The target is an Rrf2 family transcriptional regulator, an iron-sulfur cluster assembly transcription factor from Candidatus Hakubella thermalkaliphila; the sequence shown may be one domain of it.

Target sequence: MKITTKVQYAVRALFDLAYHGGGGPAQIKEISKRQKISPRYLEQIFHQLKKADLLETKRGPRGGYSLKKPAGEITLSQIVETLEGPLELVPCLKPGSTKECSVEESCVAKLVWQELQDKMESHFNALNLEELCRRARDMGIKREIRHRYMYYI

Starting binder, a minibinder that serves as the first template: GEFDEDMSPEEEQKAFLEIYDEVKRRSGLSFDDDDDDDDDDDDDRDRFMEAVEKAFNEYLDEREAKLAS

This is the structural model for those sequences.
Amino acid sequence: MKITTKVQYAVRALFDLAYHGGGGPAQIKEISKRQKISPRYLEQIFHQLKKADLLETKRGPRGGYSLKKPAGEITLSQIVETLEGPLELVPCLKPGSTKECSVEESCVAKLVWQELQDKMESHFNALNLEELCRRARDMGIKREIRHRYMYYI
Amino acid sequence: GEFDEDMSPEEEQKAFLEIYDEVKRRSGLSFDDDDDDDDDDDDDRDRFMEAVEKAFNEYLDEREAKLAS
């Protein structure tokens, strides 16, 4: 199992918006340039995030995308679920599954996968955009456009 | 890690852009992609983005099924 390109780009772009953009408003082209993600691909990702109420938009020349919630309330779990749906390592872990398995009652492997999935969900729920920003500061990553957005935070 | 066997991030973006351009051509919409003063409540833009999302997800699903065979 791997994190999809869409999820990777979404996490990078949302971090960029929170860290360099102060939570917004920020334009797609600014984030696209810093993160080297196609503007059209990024716009598609942000459209999905807006539909999920993680982002909002503002019209006008100082407009763009903004976080709709505080950075500390936007978790990696929310981002993944919005873009790829609920985490499931194997089909038989799908919530509400009625899929029959000939060895289900004796399937030790299912127990292992369920435990791993629970740990991954816990980890993703413990990480949010505010924590990513804190780690970036600890790493010494310099904010690139903070003067434009300093009065928003 | 190496994930070139599935599709690199660059390959995925190229596939997405090809689908984006085809959906835009079929839609007949003439909005400027680079315009910064977009209207967020534009129903045509929302329908376009939904069509692109659907087309791209179908492409990814078909590719994944092909690789799993």

The structures here are computed, and so is every verdict of better or worse: they rest on predicted interfaces, not on measured affinities.

The first round makes two changes to the binder, D36F in the loop between its helices and R45Y in helix 2. Variant D36F, R45Y is predicted to behave as a binder equivalent to the template. Asp36 has no lasting contact with the target, and neither does Phe36. Arg45 forms a salt bridge with the target's Glu43, whereas Tyr45 only grazes Glu43 and His47. The tie suggests that this charge pair contributes little on its own, though Phe36 could be masking a small loss. The template stays as it is.

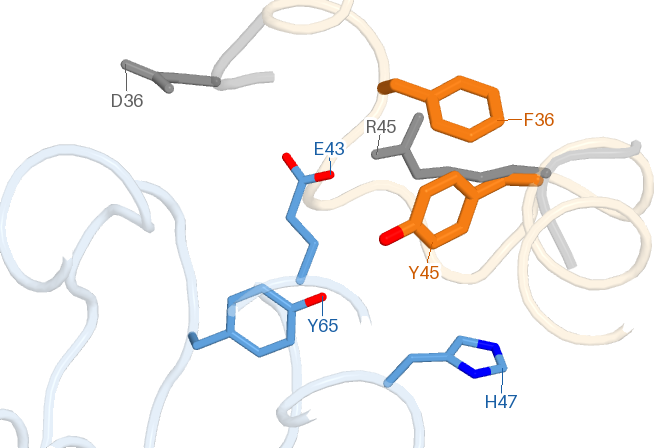
Close-up of D36F and R45Y, with the old side chains in gray, the new ones in orange and the target's Glu43, His47 and Tyr65 in blue. Dashes in these pictures mark polar contacts in a single prediction; the discussion ignores those that don't recur across predictions.

The next round pairs E12Q in helix 1 with E53L in helix 2. For the E12Q, E53L variant, the interface with the target is predicted to bind worse. In the template, Glu12 hydrogen-bonds to and packs against the target's Thr5 and Tyr41, while Glu53 does the same with Gln48 and adds a salt bridge to Lys51. The model cannot place the variant reliably, so its new contacts are unknown. A likely factor is lost charge, since neither Gln nor Leu can form a salt bridge. The template is kept.

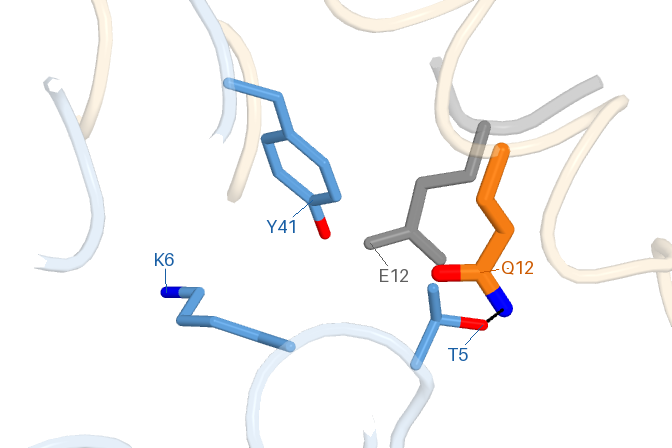
Close-up of E12Q beside the target's Thr5, Lys6 and Tyr41.

The same two positions change again, this time to E12L and E53H. Seemingly, the variant's predicted affinity for the target is lower than the template's. Once more there is no trustworthy placement to read contacts from. What is at stake is the same: Glu12's bonds to the target's Thr5 and Tyr41, and Glu53's to Gln48 and Lys51. Leu12 has no polar group in its side chain, so it probably forfeits the hydrogen bonds. The template does not move.

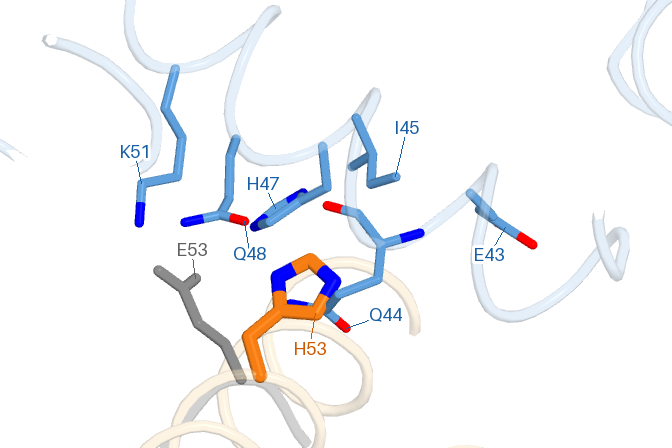
Close-up of E53H, laid onto the earlier design's pose, near the target's Glu43, Gln44, Ile45, His47, Gln48 and Lys51.

Now Y20R in helix 1 is combined with V52T in helix 2. Variant Y20R, V52T is predicted to behave as a compromised binder. Tyr20 lies against the target's Arg40, and Val52 just reaches Gln44. The variant's pose is too uncertain to interpret, but Arg20 would probably bring a second positive charge close to Arg40, where like charges repel. The template remains.

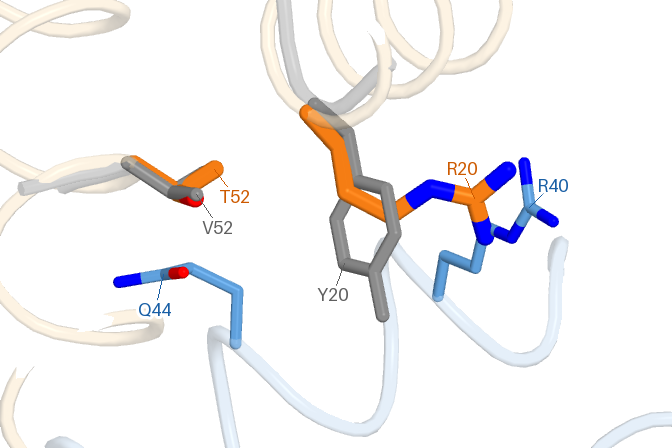
Close-up of Y20R and V52T, laid onto the earlier design's pose, with the target's Arg40 and Gln44.

Two helix 2 changes follow, E50D and F56I. For the E50D, F56I variant, the interface is predicted to bind the target worse. Glu50 forms a salt bridge with the target's Lys51, and Phe56 merely brushes Tyr41. Asp50 keeps the negative charge, and Phe56 had little contact to lose. With no dependable pose for the variant, the contacts do not explain this result. The template is unchanged.

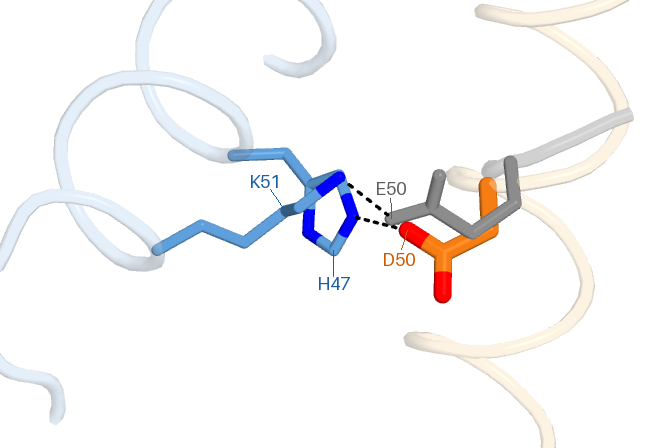
Close-up of E50D beside the target's His47 and Lys51.

This round tries Y20D in helix 1 and F56M in helix 2. Seemingly, the variant's affinity for the target, as predicted, is lower than the template's. Asp20 has a charge opposite to that of the target's Arg40, so repulsion is not the problem here. More probably, Asp is too small to replace the broad aromatic surface that Tyr20 lays against Arg40. That remains a guess, because the variant's pose is unreliable and F56M came along with it. The template holds.

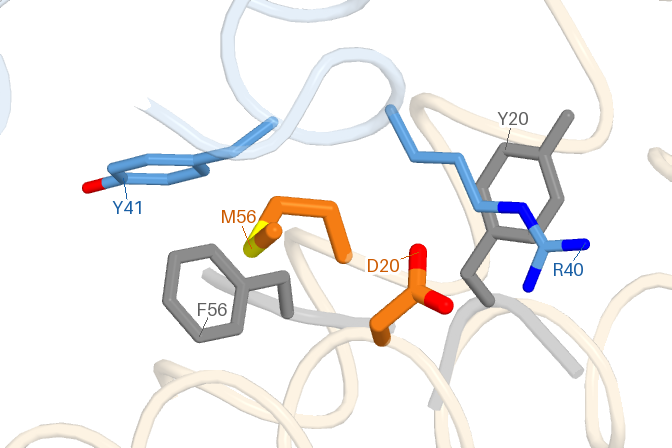
Close-up of Y20D and F56M, laid onto the earlier design's pose, near the target's Arg40 and Tyr41.

Next come D6R in the loop before helix 1 and Y20H within that helix. Variant D6R, Y20H is predicted to behave as a binder equivalent to the template. Asp6 packs against the target's Lys2 and forms a salt bridge with it; Arg6, carrying the same charge as Lys2, finds no steady partner. His20 keeps only a light touch on Arg40. Contacts thin out at both positions with no predicted cost, which the contacts themselves do not explain. The template stays.

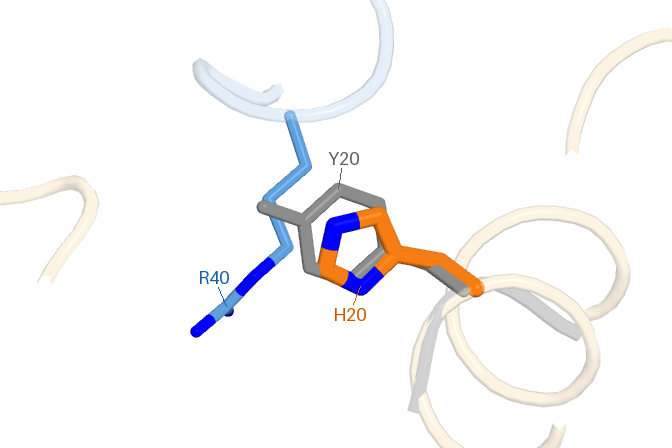
Close-up of Y20H beside the target's Arg40.

Helix 2 then takes two changes, M49L and E53L. For the M49L, E53L variant, the interface with the target is predicted to bind better, and this variant becomes the new template. Met49 packs against the target's Glu43, Gln44 and His47, and its backbone hydrogen-bonds to Gln44. Leu49 keeps that backbone bond and the packing on Glu43 and His47. Leu53 gives up Glu53's hydrogen bond to Gln48 and salt bridge to Lys51, yet still packs on Gln48. Apolar contact may be worth more here than those polar links, but the two changes share the credit. E53L also appeared in a losing pair with E12Q, so its effect may depend on its partner.

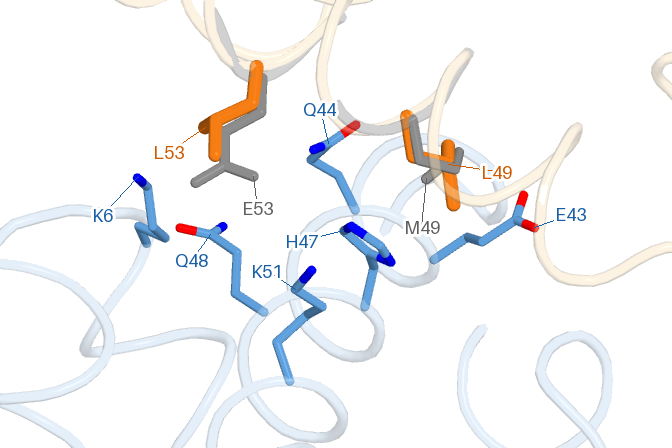
Close-up of M49L and E53L with the target's Lys6, Glu43, Gln44, His47, Gln48 and Lys51.

On the new template, D33N in the loop joins L49F in helix 2. Seemingly, the variant's predicted affinity for the target is lower than the template's. Asp33 forms a salt bridge with the target's Arg40, and Leu49 packs on Glu43 and His47. The variant has no firm pose, but neutral Asn33 cannot form a salt bridge, which may account for part of the loss. The bulkier Phe49 is not cleared either. The template is retained.

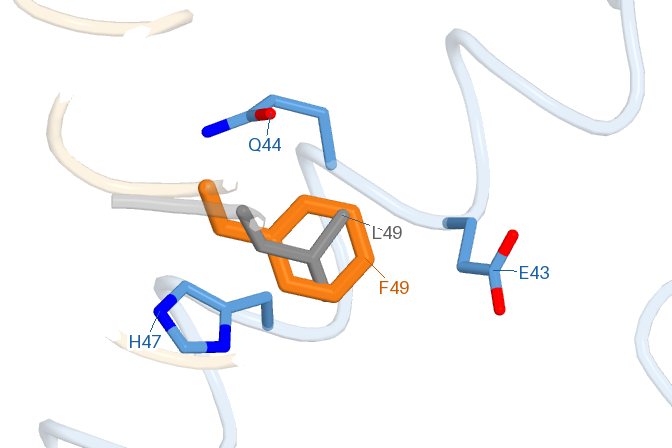
Close-up of L49F among the target's Glu43, Gln44 and His47.

Helix 1 receives E12F while helix 2 receives E50V. Variant E12F, E50V is predicted to behave as a severely compromised binder. In the template, Glu12 packs on the target's Thr5 and Tyr41 and hydrogen-bonds to Tyr41, while Glu50 packs on and hydrogen-bonds to His47. Neither new side chain can hydrogen-bond, so both polar links are probably lost, although the variant's placement is too doubtful to confirm it. The template stands.

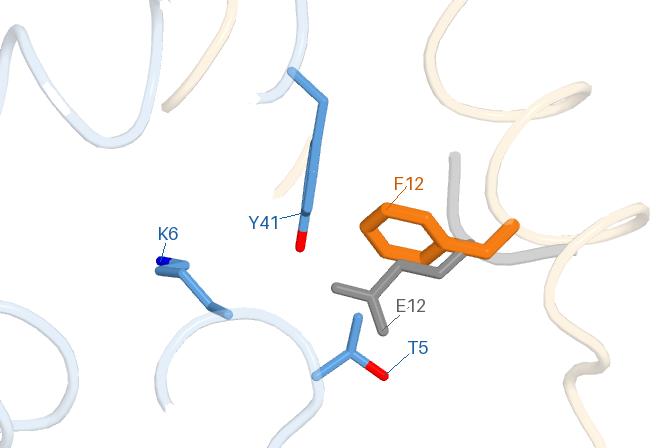
Close-up of E12F, laid onto the earlier design's pose, with the target's Thr5, Lys6 and Tyr41.

Two further helix 2 changes are V52I and N57D. For the V52I, N57D variant, the interface is predicted to bind the target worse. Ile52 packs on the target's Gln44 just as Val52 does, and Asp57 skims Lys6 much as Asn57 does. The listed contacts are essentially the same before and after, so they offer no explanation. The template is not replaced.

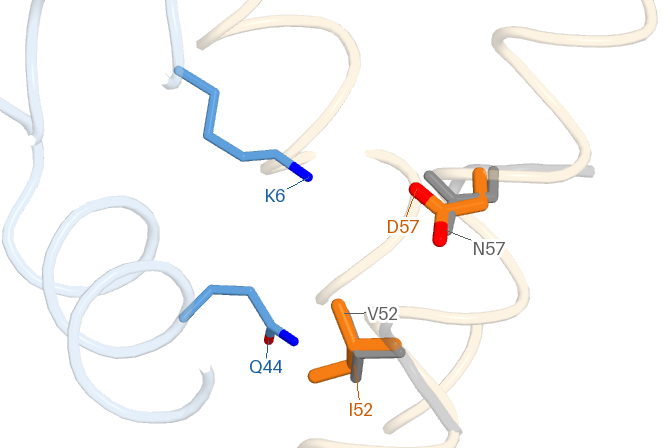
Close-up of V52I and N57D beside the target's Lys6 and Gln44.

The loop change D36I is now paired with E50D in helix 2. Seemingly, the variant's affinity for the target is higher than the template's, by prediction, and the variant takes over as template. Asp36 touches nothing steadily, but Ile36 packs against the target's Ile28, Pro39, Arg40 and Glu43. Next to it, Asp37 now packs on Gln27, and its side chain hydrogen-bonds to the backbone of Ile28. Asp50 keeps the hydrogen bond to His47 and gains a salt bridge with Lys51. An apolar side chain plausibly suits the surface around Ile28 and Pro39, though E50D may share the credit.

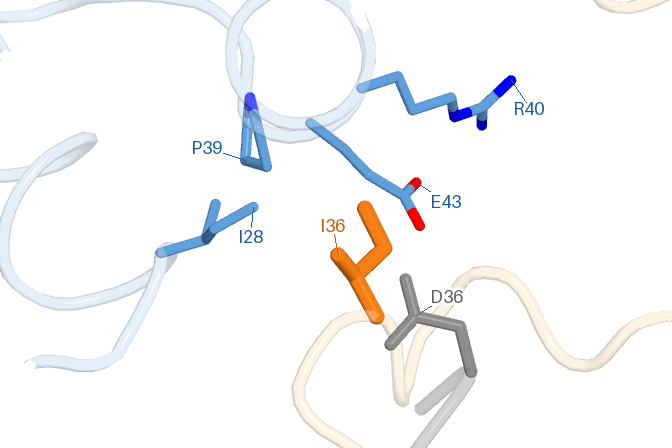
Close-up of D36I with the target's Ile28, Pro39, Arg40 and Glu43.

This round combines Q13V in helix 1 with D40P in the loop. Variant Q13V, D40P is predicted to behave as a greatly improved binder, and it becomes the template. Gln13 packs on the target's Tyr9 and Tyr41, and its side chain hydrogen-bonds to Tyr9 and to the backbone of Ser38; Val13 keeps only the packing on Tyr41. Asp40 has no steady contact, whereas Pro40 packs on Thr57 and Tyr65 and its backbone hydrogen-bonds to Lys50. Nearby, Asp39 gains a salt bridge with Arg59. The new loop contacts may outweigh those lost in helix 1, but the changes were not tested apart.

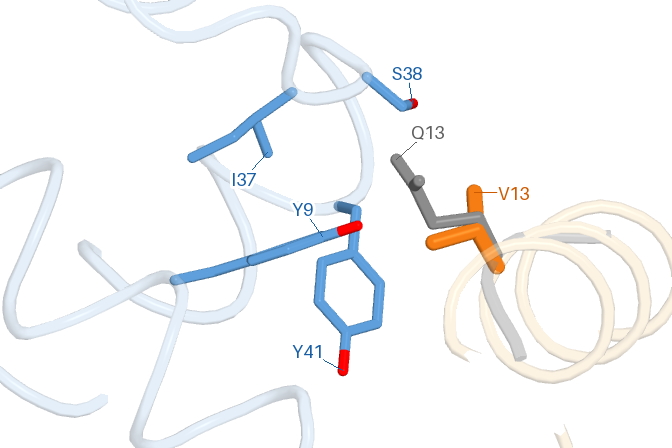
Close-up of Q13V near the target's Tyr9, Ile37, Ser38 and Tyr41.

F16D in helix 1 goes together with L49I in helix 2. For the F16D, L49I variant, the interface with the target is predicted to bind worse. Phe16 packs on the target's Arg40, Tyr41 and Gln44. Asp16 keeps Tyr41 and hydrogen-bonds to Gln44, but leaves Arg40. Ile49 packs on Glu43, Gln44 and His47, without Leu49's backbone bond to Gln44. The missing aromatic surface at 16 is a plausible cause, with L49I a possible contributor. The template is kept.

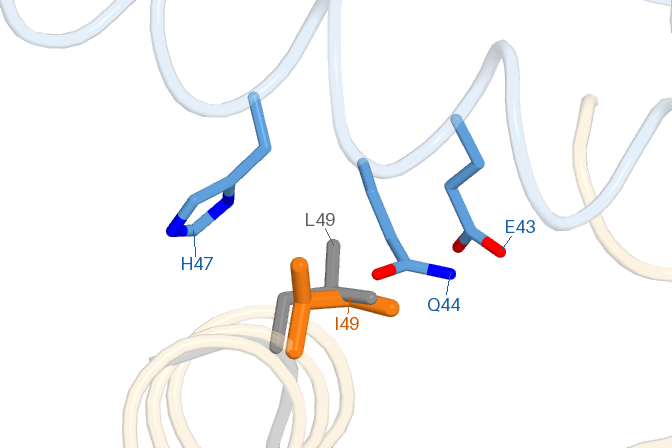
Close-up of L49I among the target's Glu43, Gln44 and His47.

I36D in the loop is tried with L49M in helix 2. Seemingly, the variant's predicted affinity for the target is lower than the template's. Asp36 loses the packing on the target's Ile28, Pro39, Arg40 and Glu43, and neighboring Asp37 lets go of Gln27 and Ile28. Met49 packs well but lacks the backbone bond to Gln44. A charged side chain probably fits poorly where Ile36 made apolar contact. The template remains in place.

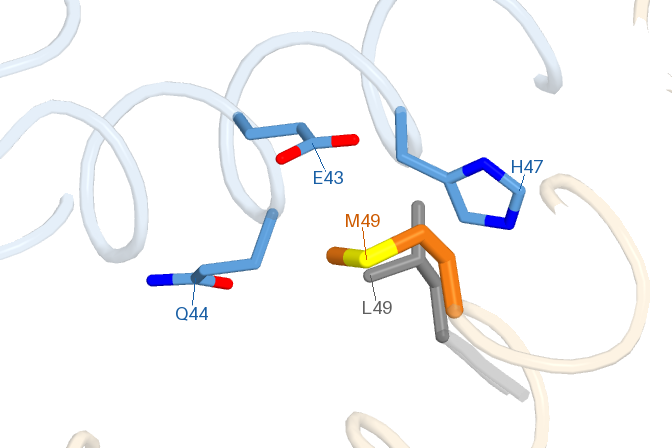
Close-up of L49M beside the target's Glu43, Gln44 and His47.

Both changes now fall in the loop, I36S and D39Q. Variant I36S, D39Q is predicted to behave as a compromised binder. Neither Ser36 nor Gln39 holds a steady contact, so the packing around the target's Ile28 and the salt bridge to Arg59 both vanish, along with Asp37's contacts to Gln27 and Ile28. Small, polar Ser probably offers too little apolar surface at 36. The template does not change.

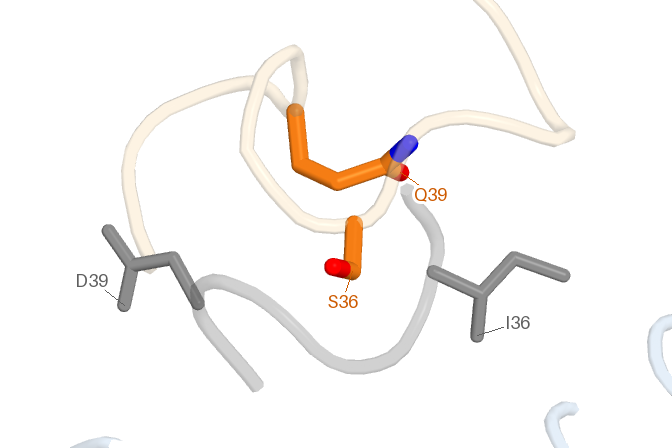
Close-up of I36S and D39Q, with the old binder laid onto the new pose and no target residue near enough to be drawn.

F16S in helix 1 is matched with P40A in the loop. For the F16S, P40A variant, the interface is predicted to bind the target far worse. Phe16 packs on the target's Arg40, Tyr41 and Gln44, and Pro40 on Thr57 and Tyr65. Both replacements are smaller, so lost contact surface is a reasonable suspect, but the variant's pose is not secure and the blame cannot be divided. The template stays.

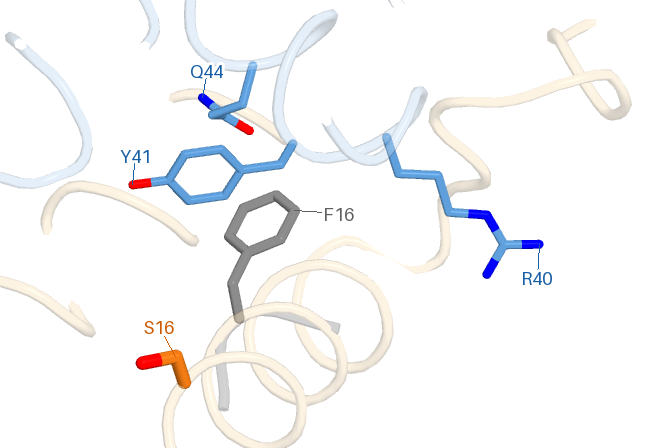
Close-up of F16S, laid onto the earlier design's pose, with the target's Arg40, Tyr41 and Gln44.

E12A in helix 1 accompanies I36K in the loop. Seemingly, the variant's affinity for the target is much lower than the template's, according to the prediction. Glu12 packs on the target's Thr5 and hydrogen-bonds to Tyr41, and Ile36 packs around Ile28, Pro39, Arg40 and Glu43. With no solid pose to examine, one plausible problem is that Lys36 brings positive charge near Arg40. The template is unaltered.

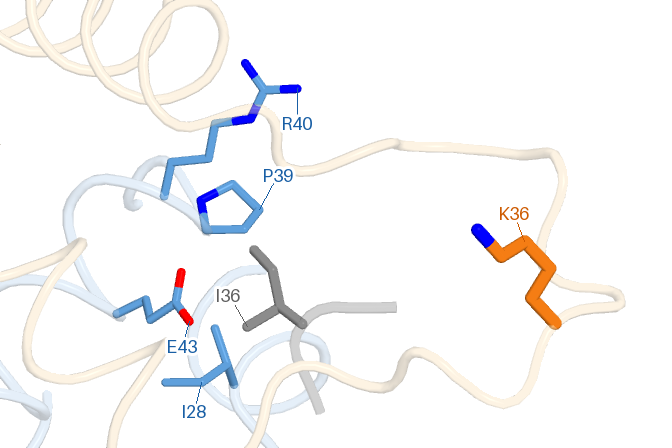
Close-up of I36K, laid onto the earlier design's pose, near the target's Ile28, Pro39, Arg40 and Glu43.

E12M in helix 1 is combined with D39Y in the loop. Variant E12M, D39Y is predicted to behave as a binder equivalent to the template. Met12 only grazes the target's Thr5 and Tyr41, Tyr39 loses the salt bridge to Arg59, and Asp33 loses its own to Arg40. In return, Asp41 packs on Arg59 and the backbone of Pro40 hydrogen-bonds to Thr57. These gains may offset the losses. The template is kept.

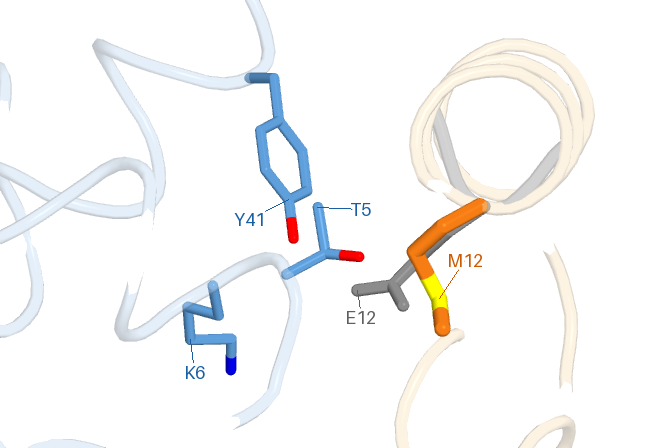
Close-up of E12M with the target's Thr5, Lys6 and Tyr41.

That was the last round. The best design overall is the template set by Q13V, D40P, which also carries M49L, E53L, D36I and E50D. It is predicted to bind far better than the starting design.

Final binder sequence: GEFDEDMSPEEEVKAFLEIYDEVKRRSGLSFDDDDIDDDPDDDDRDRFLDAVLKAFNEYLDEREAKLAS

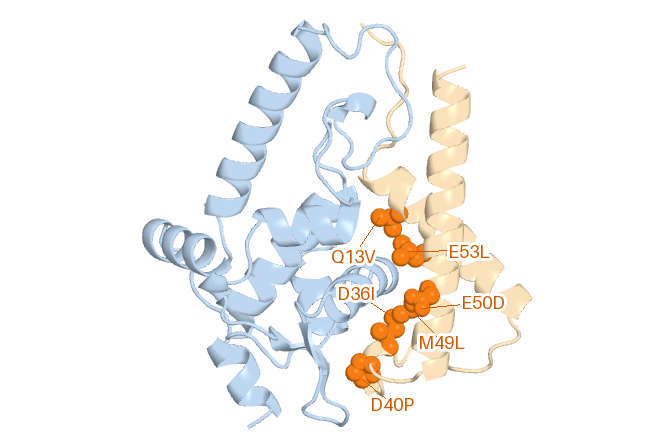
The whole final complex, with the target in pale blue, the binder in pale orange and the side chains that differ from the start shown as orange spheres.

What the predictions favor is a binder that joins apolar contacts with well-placed negative charge. In helix 1, position 16 favors a large aromatic side chain against the target's Arg40, Tyr41 and Gln44; both polar replacements lost, though each had a partner. Position 20, beside Arg40, seems to prefer an aromatic ring: Arg and Asp fell in losing pairs, while His tied. Glu12 is a sound default near Thr5 and Tyr41, but Met tied there, so it is not strictly required.

In the loop, position 36 wants an apolar side chain of Ile's kind against Ile28, Pro39 and Arg40. Asp, Ser and Lys there all came with predicted losses. Pro40 looks valuable beside Thr57 and Tyr65, although it was never tested alone. Acidic residues at 33 and 39 can pair with Arg40 and Arg59, but the tie with D39Y warns against treating every salt bridge as essential.

In helix 2, Leu is the best-supported choice at 49, where Phe, Ile and a return to Met all sat in losing pairs. Leu at 53 and Asp at 50 appear in winning pairs, but also in losing ones, so their worth seems to depend on context. The chief things to avoid are added positive charge near Arg40 and small or polar side chains where Phe16 and Ile36 pack. Since the changes came in pairs, these lessons are predicted tendencies rather than proven rules.